Side-chain swaps in a nanobody against a Bacillus protein

The target is a DNA primase/nucleoside triphosphatase C-terminal domain-containing protein from Bacillus, possibly just one domain of it.

Target sequence: MNNEVVRSKLTEIKKLKKIIAEYENKSRKRNTQDIRSVQVFINSNYEKSFYNDTEKFVDLYNEYKEWCKENEDMYRFSVISFEYYLHDLGFDIRKVSRSSNKFVFGIRKKGDSIAPKTNL

Starting nanobody, numbered sequentially rather than by an antibody scheme: QVQLQESGGGSVQPGGSLTLSCAASGYTDGIIGMGWFRQAPGKENEGVAAIETSNGIATYADSVKGRFTISRDNAKDTVYLRMNSLKPEDTAIYYCASWVYDDDRDRIIEYWGQGTQVTVSS

The predicted pose of the binder on its target:
């Protein structure tokens, strides 16, 4: 195992968490009423599901931005903070196979039927 | 274009065991996970278990943890659900599912089998 690579990645993760925390603190001071907009968006529109149920990350963030506008102009977190909050809510976010896009795992949109149909 | 074929359903008494199998064919290179859902009479579909292809991580519904085990045979693109300590509430049609990455669409597509009946009654 390459311990140097693992240490380097852990250091990078720590730096990103610090940047996100500082950004969230500034946002909290400016608009404390909207601190939970990511959680409210997810709980209103999505539910936890089996790991392999996915949404494309960029599509989910774009939907979140539009949702914030439609819901009393709630505070809209940056894409970096949005990703952090999804992780904090327990969702895994990663690329698959040859895709250049990340997917959010374990999430399913409310109202989507869980196939299959009983008579098929 | 993935086809799924379930087998292994049947009738057992409470406390009994069954093993379901599901074989995938067609474009199996894109499969990133397989699993099982079920629908009991008068109830909504619910997830039972799923296994991720690349890391082997399995997920289970709370109602079946400790009683059901999902496993995968990589050589055959086949997934199994071993069901122990079966209860009447496990009676349902069990459906195999696959999650497949579609390169052309850059999306994950779900495919479903036709279902197999499991009945647990005295």
């Amino acid at each position: 195992m390459n311990n140097e690579v693992v240490r380097s990645k852990l250091t990078e993760i720590k730096k990103l968490k610090k940047i996100i925390a500082e950004y969230e603190n500034k946002s909290r001071k400016r608009n404390t009423q909207d601190i939970r907009s990511v959680q409210v968006f997810i709980n209103s529109n999505y539910e936890k599901s089996f790991y392999n149920d996915t949404e494309k990350f960029v599509d989910l963030y774009n939907e979140y931005k539009e949702w914030c506008k439609e819901n009393e102009d709630m505070y809209r977190f940056s894409v970096i903070s949005f990703e952090y909050y999804l992780h904090d809510l327990g969702f895994d976010i990663r690329k698959v196979s040859r895709s250049s896009n990340k997917f959010v795992f374990g999430i399913r949109k409310k109202g989507d039927s869980i196939a299959p149909k009983t008579n098929l | 274009q993935v086809q799924l074929q379930e087998s292994g359903g049947g009738s057992v008494q409470p406390g009994g065991s069954l093993t379901l199998s599901c074989a995938a064919s067609g474009y199996t290179d894109g499969i990133i996970g397989m699993g099982w859902f079920r629908q009991a009479p008068g109830k909504e579909n619910e997830g039972v278990a799923a296994i991720e292809t690349s890391n082997g991580i399995a997920t289970y519904a709370d109602s079946v943890k400790g009683r059901f085990t999902i496993s995968r045979d990589n050589a055959k693109d086949t997934v199994y659900l071993r069901m122990n300590s079966l209860k009447p509430e496990d009676t349902a049609i069990y459906y195999c599912a696959s999650w497949v990455y579609d390169d052309d669409r850059d999306r994950i597509i779900e495919y479903w089998g036709q279902g197999t009946q499991v009945t647990v009654s005295s």

Every structure and binding outcome described here is a computational prediction, with nothing measured.

Round 1 applies A50P+S54A+I108S+E110R to the starting design, the initial reference, and comes out behind in the prediction. In the reference, the nanobody's A50 (CDR2) rests against target F50 and its S54 grazes target R94. In CDR3, I108 lies on target T54 and F103, while E110 pairs with target R108 but sits near the like charge of target D53. The variant cannot be placed reliably. Losing hydrophobic bulk at position 108 may hurt, though no swap is isolated.

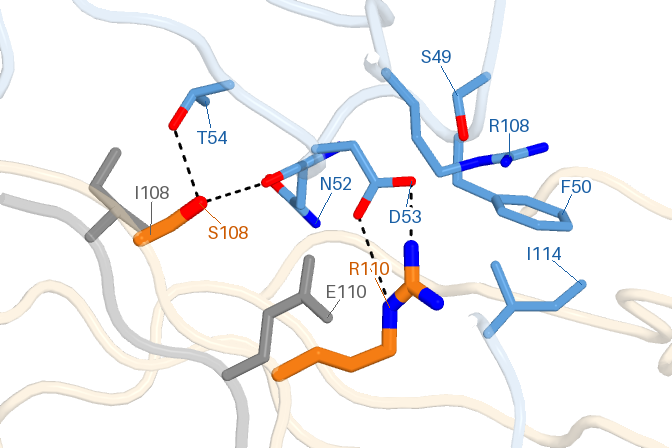
E110R and I108S near target D53, T54 and R108, with old side chains gray, new ones orange and target residues blue. Only one of the repeated predictions is pictured each time, with dashes for its possible hydrogen bonds; the text goes by what most predictions agree on, which may be fewer bonds.

Round 2 tries Y27F+E52I+Y101R+I108W, and computed binding goes down sharply. No dependable binding mode emerges. The swaps remove the salt bridge from CDR2's E52 to target R94 and put a charge where CDR3's Y101 covers target V96, S99 and F103. That largely nonpolar patch probably suits arginine poorly.

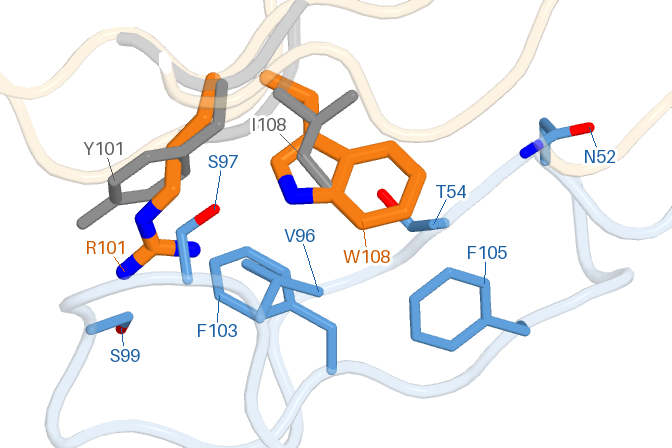
Y101R and I108W, laid onto the earlier design's pose, near target T54, V96, F103 and F105.

In round 3, A50F+E52N is expected to give a weaker binder. Its position on the target is uncertain. Phenylalanine may be too large where alanine already meets target F50, and neutral asparagine cannot form a salt bridge with target R94.

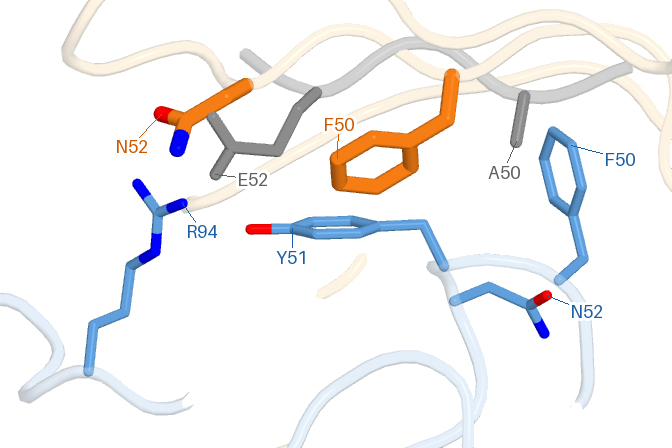
A50F and E52N beside target F50, Y51 and R94.

Round 4 makes Y27K+E110R, and the modelled interface improves. The nanobody's R110 forms a salt bridge with target D53, which likely repelled the old glutamate, although it now has a like charge nearby in target R108. K27 in CDR1 holds no steady contact, so the charge reversal is the likelier cause. Nanobody I32 and I108 also gain contacts with target N52 and F105, respectively, while the bridge to target R94 lapses. Both swaps enter the reference.

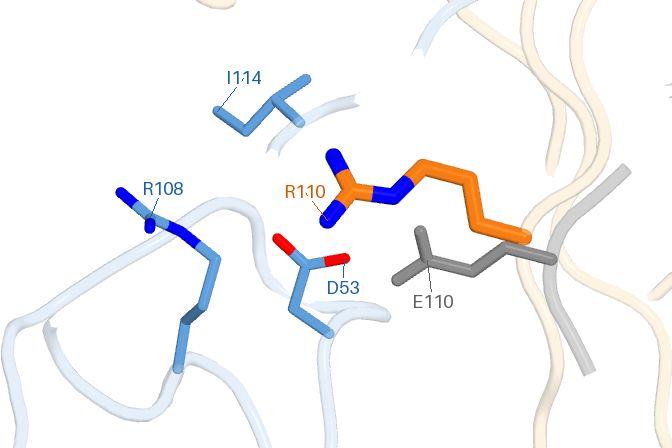
E110R with target D53, R108 and I114.

Round 5, G30K+T59I+W99Y+I108T, is predicted to be severely damaging, and the model settles on no clear complex. In the reference, CDR3's W99 lies against target F50, N52 and D53 and hydrogen-bonds to the last of these, while I108 covers target T54, F103 and F105. Shrinking both side chains plausibly gives up too much packing, though the other swaps may contribute.

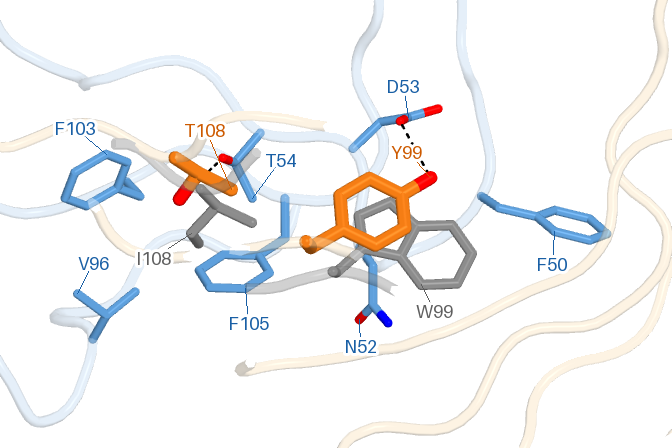
W99Y and I108T among target F50, N52, D53, F103 and F105.

With D29K+Y111F in round 6, computed binding stays about level. Position 29 in CDR1 has no lasting contact with either charge, and CDR3's Y111 only brushes target N119, a touch that phenylalanine loses. Both sites seem peripheral. The reference is unchanged.

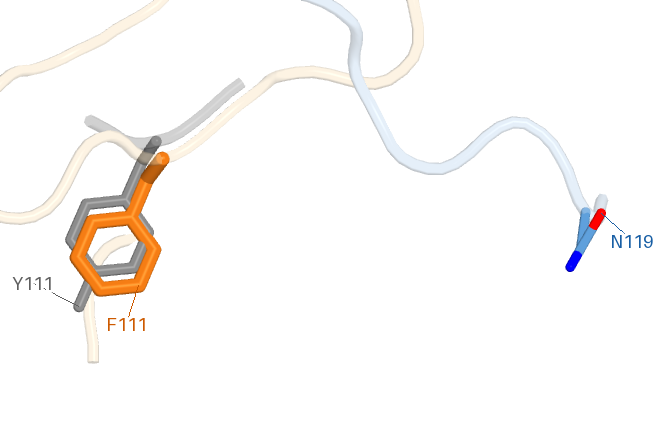
Y111F near target N119.

Round 7 introduces G33D+Y111N, which is predicted to be tolerated, without a gain. Glycine 33 in CDR1 hardly reaches target N52, whereas aspartate hydrogen-bonds to it and also lies against target Y51. However, nanobody W99 loses its packing against target F50 and D53, so the gains and losses may cancel. Neither swap is kept.

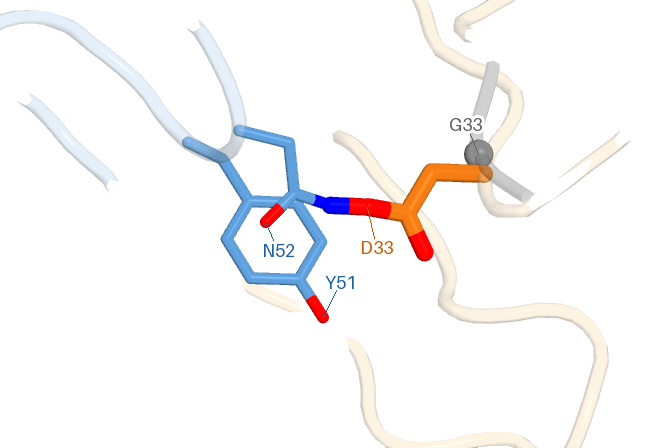
G33D beside target Y51 and N52.

In round 8 the swaps are G33E+Y111F, and the modelled interface deteriorates. Glutamate also hydrogen-bonds to target N52, but nanobody E52 loses contact with target Y51. Since Y111F was part of a neutral pair in round 6, suspicion falls on the glutamate, which may be too long for this spot. A new hydrogen bond does not guarantee a better design.

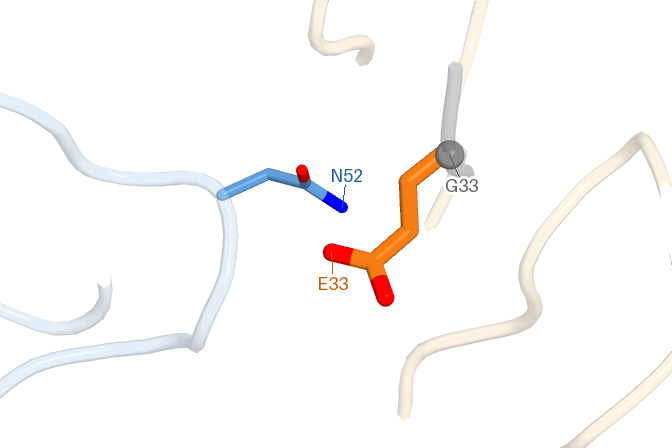
G33E beside target N52.

Round 9 tests I108Y+R110Y and falls far behind in the prediction, without a trustworthy placement. Tyrosine at nanobody position 110 cannot keep the salt bridge to target D53, a plausible cost. The pair leaves the effect of tyrosine at position 108 unresolved.

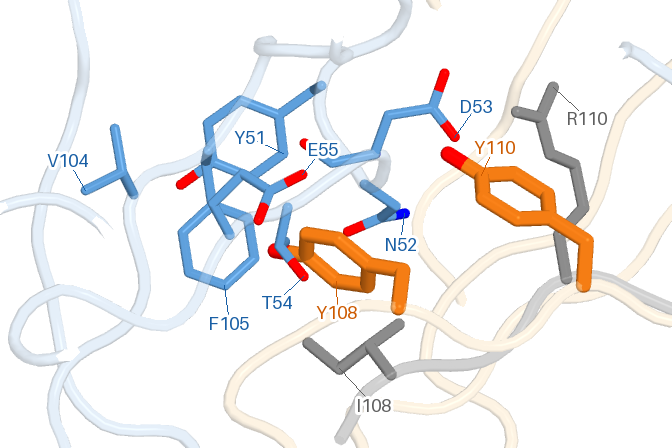
R110Y and I108Y, laid onto the earlier design's pose, near target D53, T54 and F105.

For round 10, W99L+D106E leaves predicted binding essentially unchanged. Leucine retains only the tryptophan's contact with target N52. In CDR3, E106 keeps the salt bridge and backbone hydrogen bond to target K56 but drops aspartate's hydrogen bonds to target S99 and N101. Contacts gained elsewhere, including the restored bridge from nanobody E52 to target R94, may compensate. The reference stays.

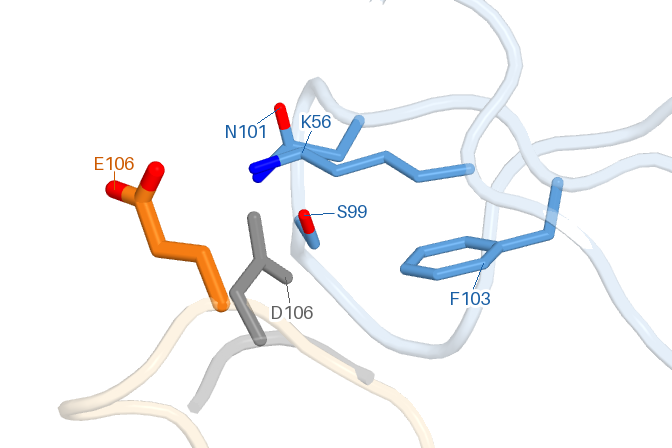
D106E with target K56, S99 and N101.

Round 11 combines G33Y+W99Q+Y101Q+Y111D and is expected to be a much weaker binder. No convincing complex is found. Two CDR3 aromatics, one against target F50, N52 and D53 and the other against target V96, R98 and S99, become flexible polar glutamines. Lost packing is a reasonable explanation, though the bulky tyrosine at nanobody position 33 could also interfere.

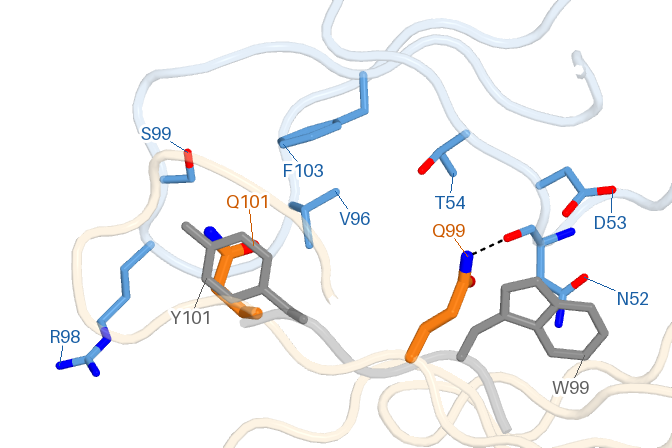
W99Q and Y101Q near target N52, D53, V96 and R98.

Round 12 brings A58T+I108Y, and computed binding goes up. The nanobody's Y108 keeps isoleucine's contacts with target T54, F103 and F105 and extends to target V96. A broad ring suits this hydrophobic, partly aromatic strand surface. Framework F37 and N45 also begin to engage target R108. Position 58 in CDR2 has no steady contact before or after, so tyrosine probably drives the gain, which in turn points to R110Y as the trouble in round 9. Both swaps are carried forward.

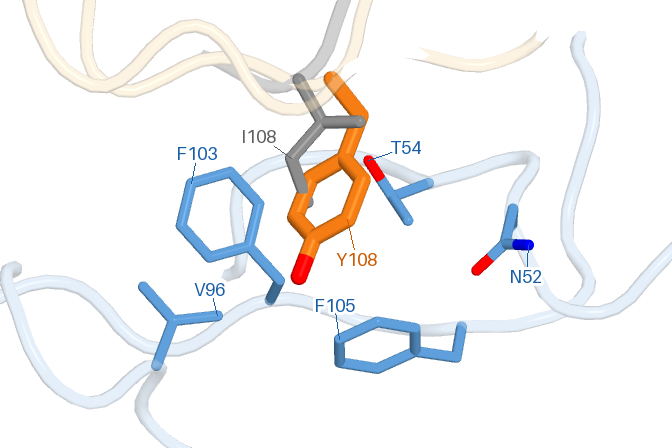
I108Y against target T54, V96, F103 and F105.

In round 13, I57A+R107H comes out behind in the prediction. CDR3's histidine rests on target K56, where arginine had placed a like charge, and position 57 in CDR2 stays clear of the target. Apart from nanobody I32 losing target N52, the contacts offer little explanation for the decline.

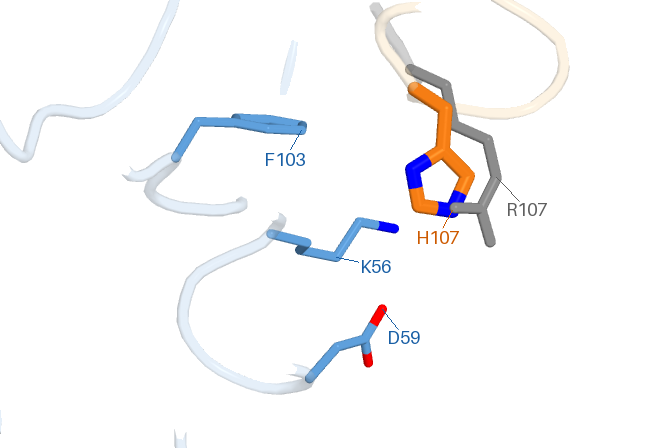
R107H near target K56, D59 and F103.

Round 14 makes W99A+D103G, and the modelled interface deteriorates badly. Alanine still touches target N52 but loses target F50 and D53, including the hydrogen bond. Glycine removes the salt bridge from CDR3's D103 to target R98 and may loosen the loop. Leucine lost the same contacts at position 99 without harm in round 10, so the damage may come from alanine's smaller size, the glycine, or both.

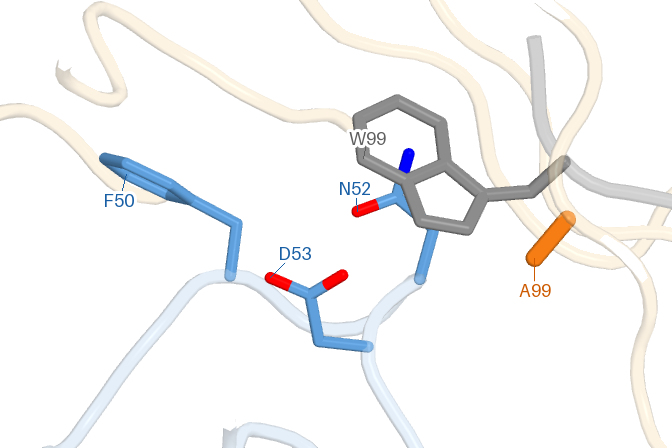
W99A beside target F50, N52 and D53.

Round 15, K27Y+S54K+D103E+R107H, is predicted to be advantageous. The nanobody's H107 removes the like charge beside target K56 and just grazes target F103. Its E103 gives up the bridge to target R98, and neither the restored Y27 nor K54 contacts the target steadily. Less repulsion might help, but R107H also appeared in the setback of round 13, so the contacts leave this gain unexplained. All four swaps join the reference.

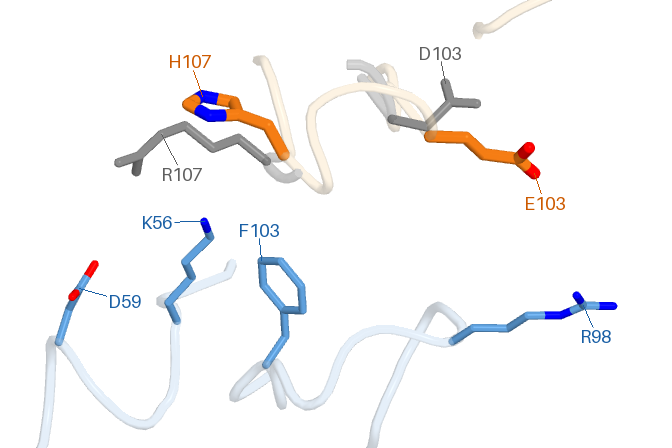
R107H and D103E near target K56, R98 and F103.

In round 16, G33P+Y108D sends computed binding down steeply, and no reliable arrangement appears. Aspartate replaces the ring covering target T54, V96, F103 and F105 with a small charged group, probably a poor match for that surface. Proline may also distort CDR1.

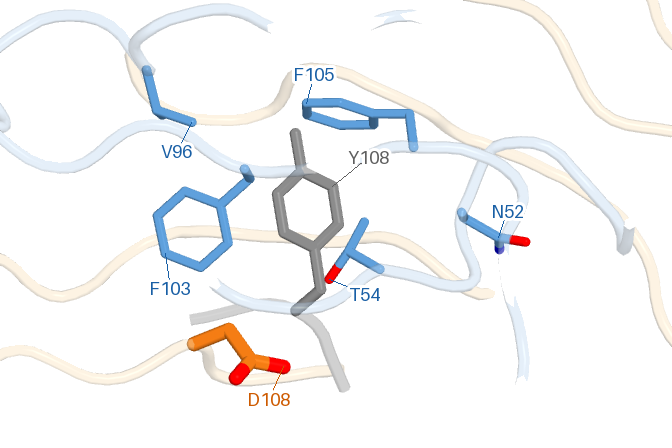
Y108D near target T54, V96, F103 and F105.

The best design overall is the reference from round 15, which differs from the start by S54K+A58T+D103E+R107H+I108Y+E110R. It is expected to be a far stronger binder than the starting nanobody, though confidence in its modelled interface is only moderate.

Final sequence: QVQLQESGGGSVQPGGSLTLSCAASGYTDGIIGMGWFRQAPGKENEGVAAIETKNGITTYADSVKGRFTISRDNAKDTVYLRMNSLKPEDTAIYYCASWVYDEDRDHYIRYWGQGTQVTVSS

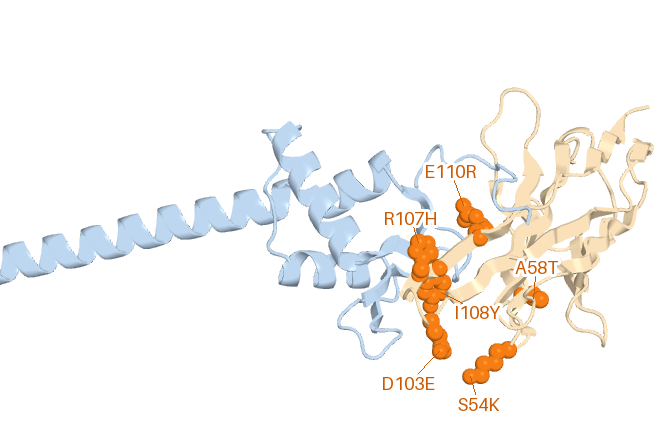
The whole final complex, with the target pale blue, the nanobody pale orange and the side chains that differ from the start as orange spheres.

The predictions favor a nanobody whose CDR3 carries the interface, with tyrosine at position 108 across target T54, V96, F103 and F105, and arginine at position 110 pairing with target D53 and, in the final model, D112. They also favor a sizeable hydrophobic residue at nanobody position 99 by target N52, where tryptophan additionally reaches F50 and D53. The nanobody retains Y101 against target V96, a small A50 against target F50, and D106 hydrogen-bonded to target S99 and N101. Its framework residues F37, N45, Y95 and W112 add support along target F50, R108 and the stretch from D112 to P116.

On the nanobody, the predictions argue against small polar or charged residues at 108, glutamate or tyrosine at 110, alanine or glutamine at 99, loss of the ring at 101, and proline or large side chains at 33 and 50. Because every round changes several residues together, these preferences remain inferences about individual positions.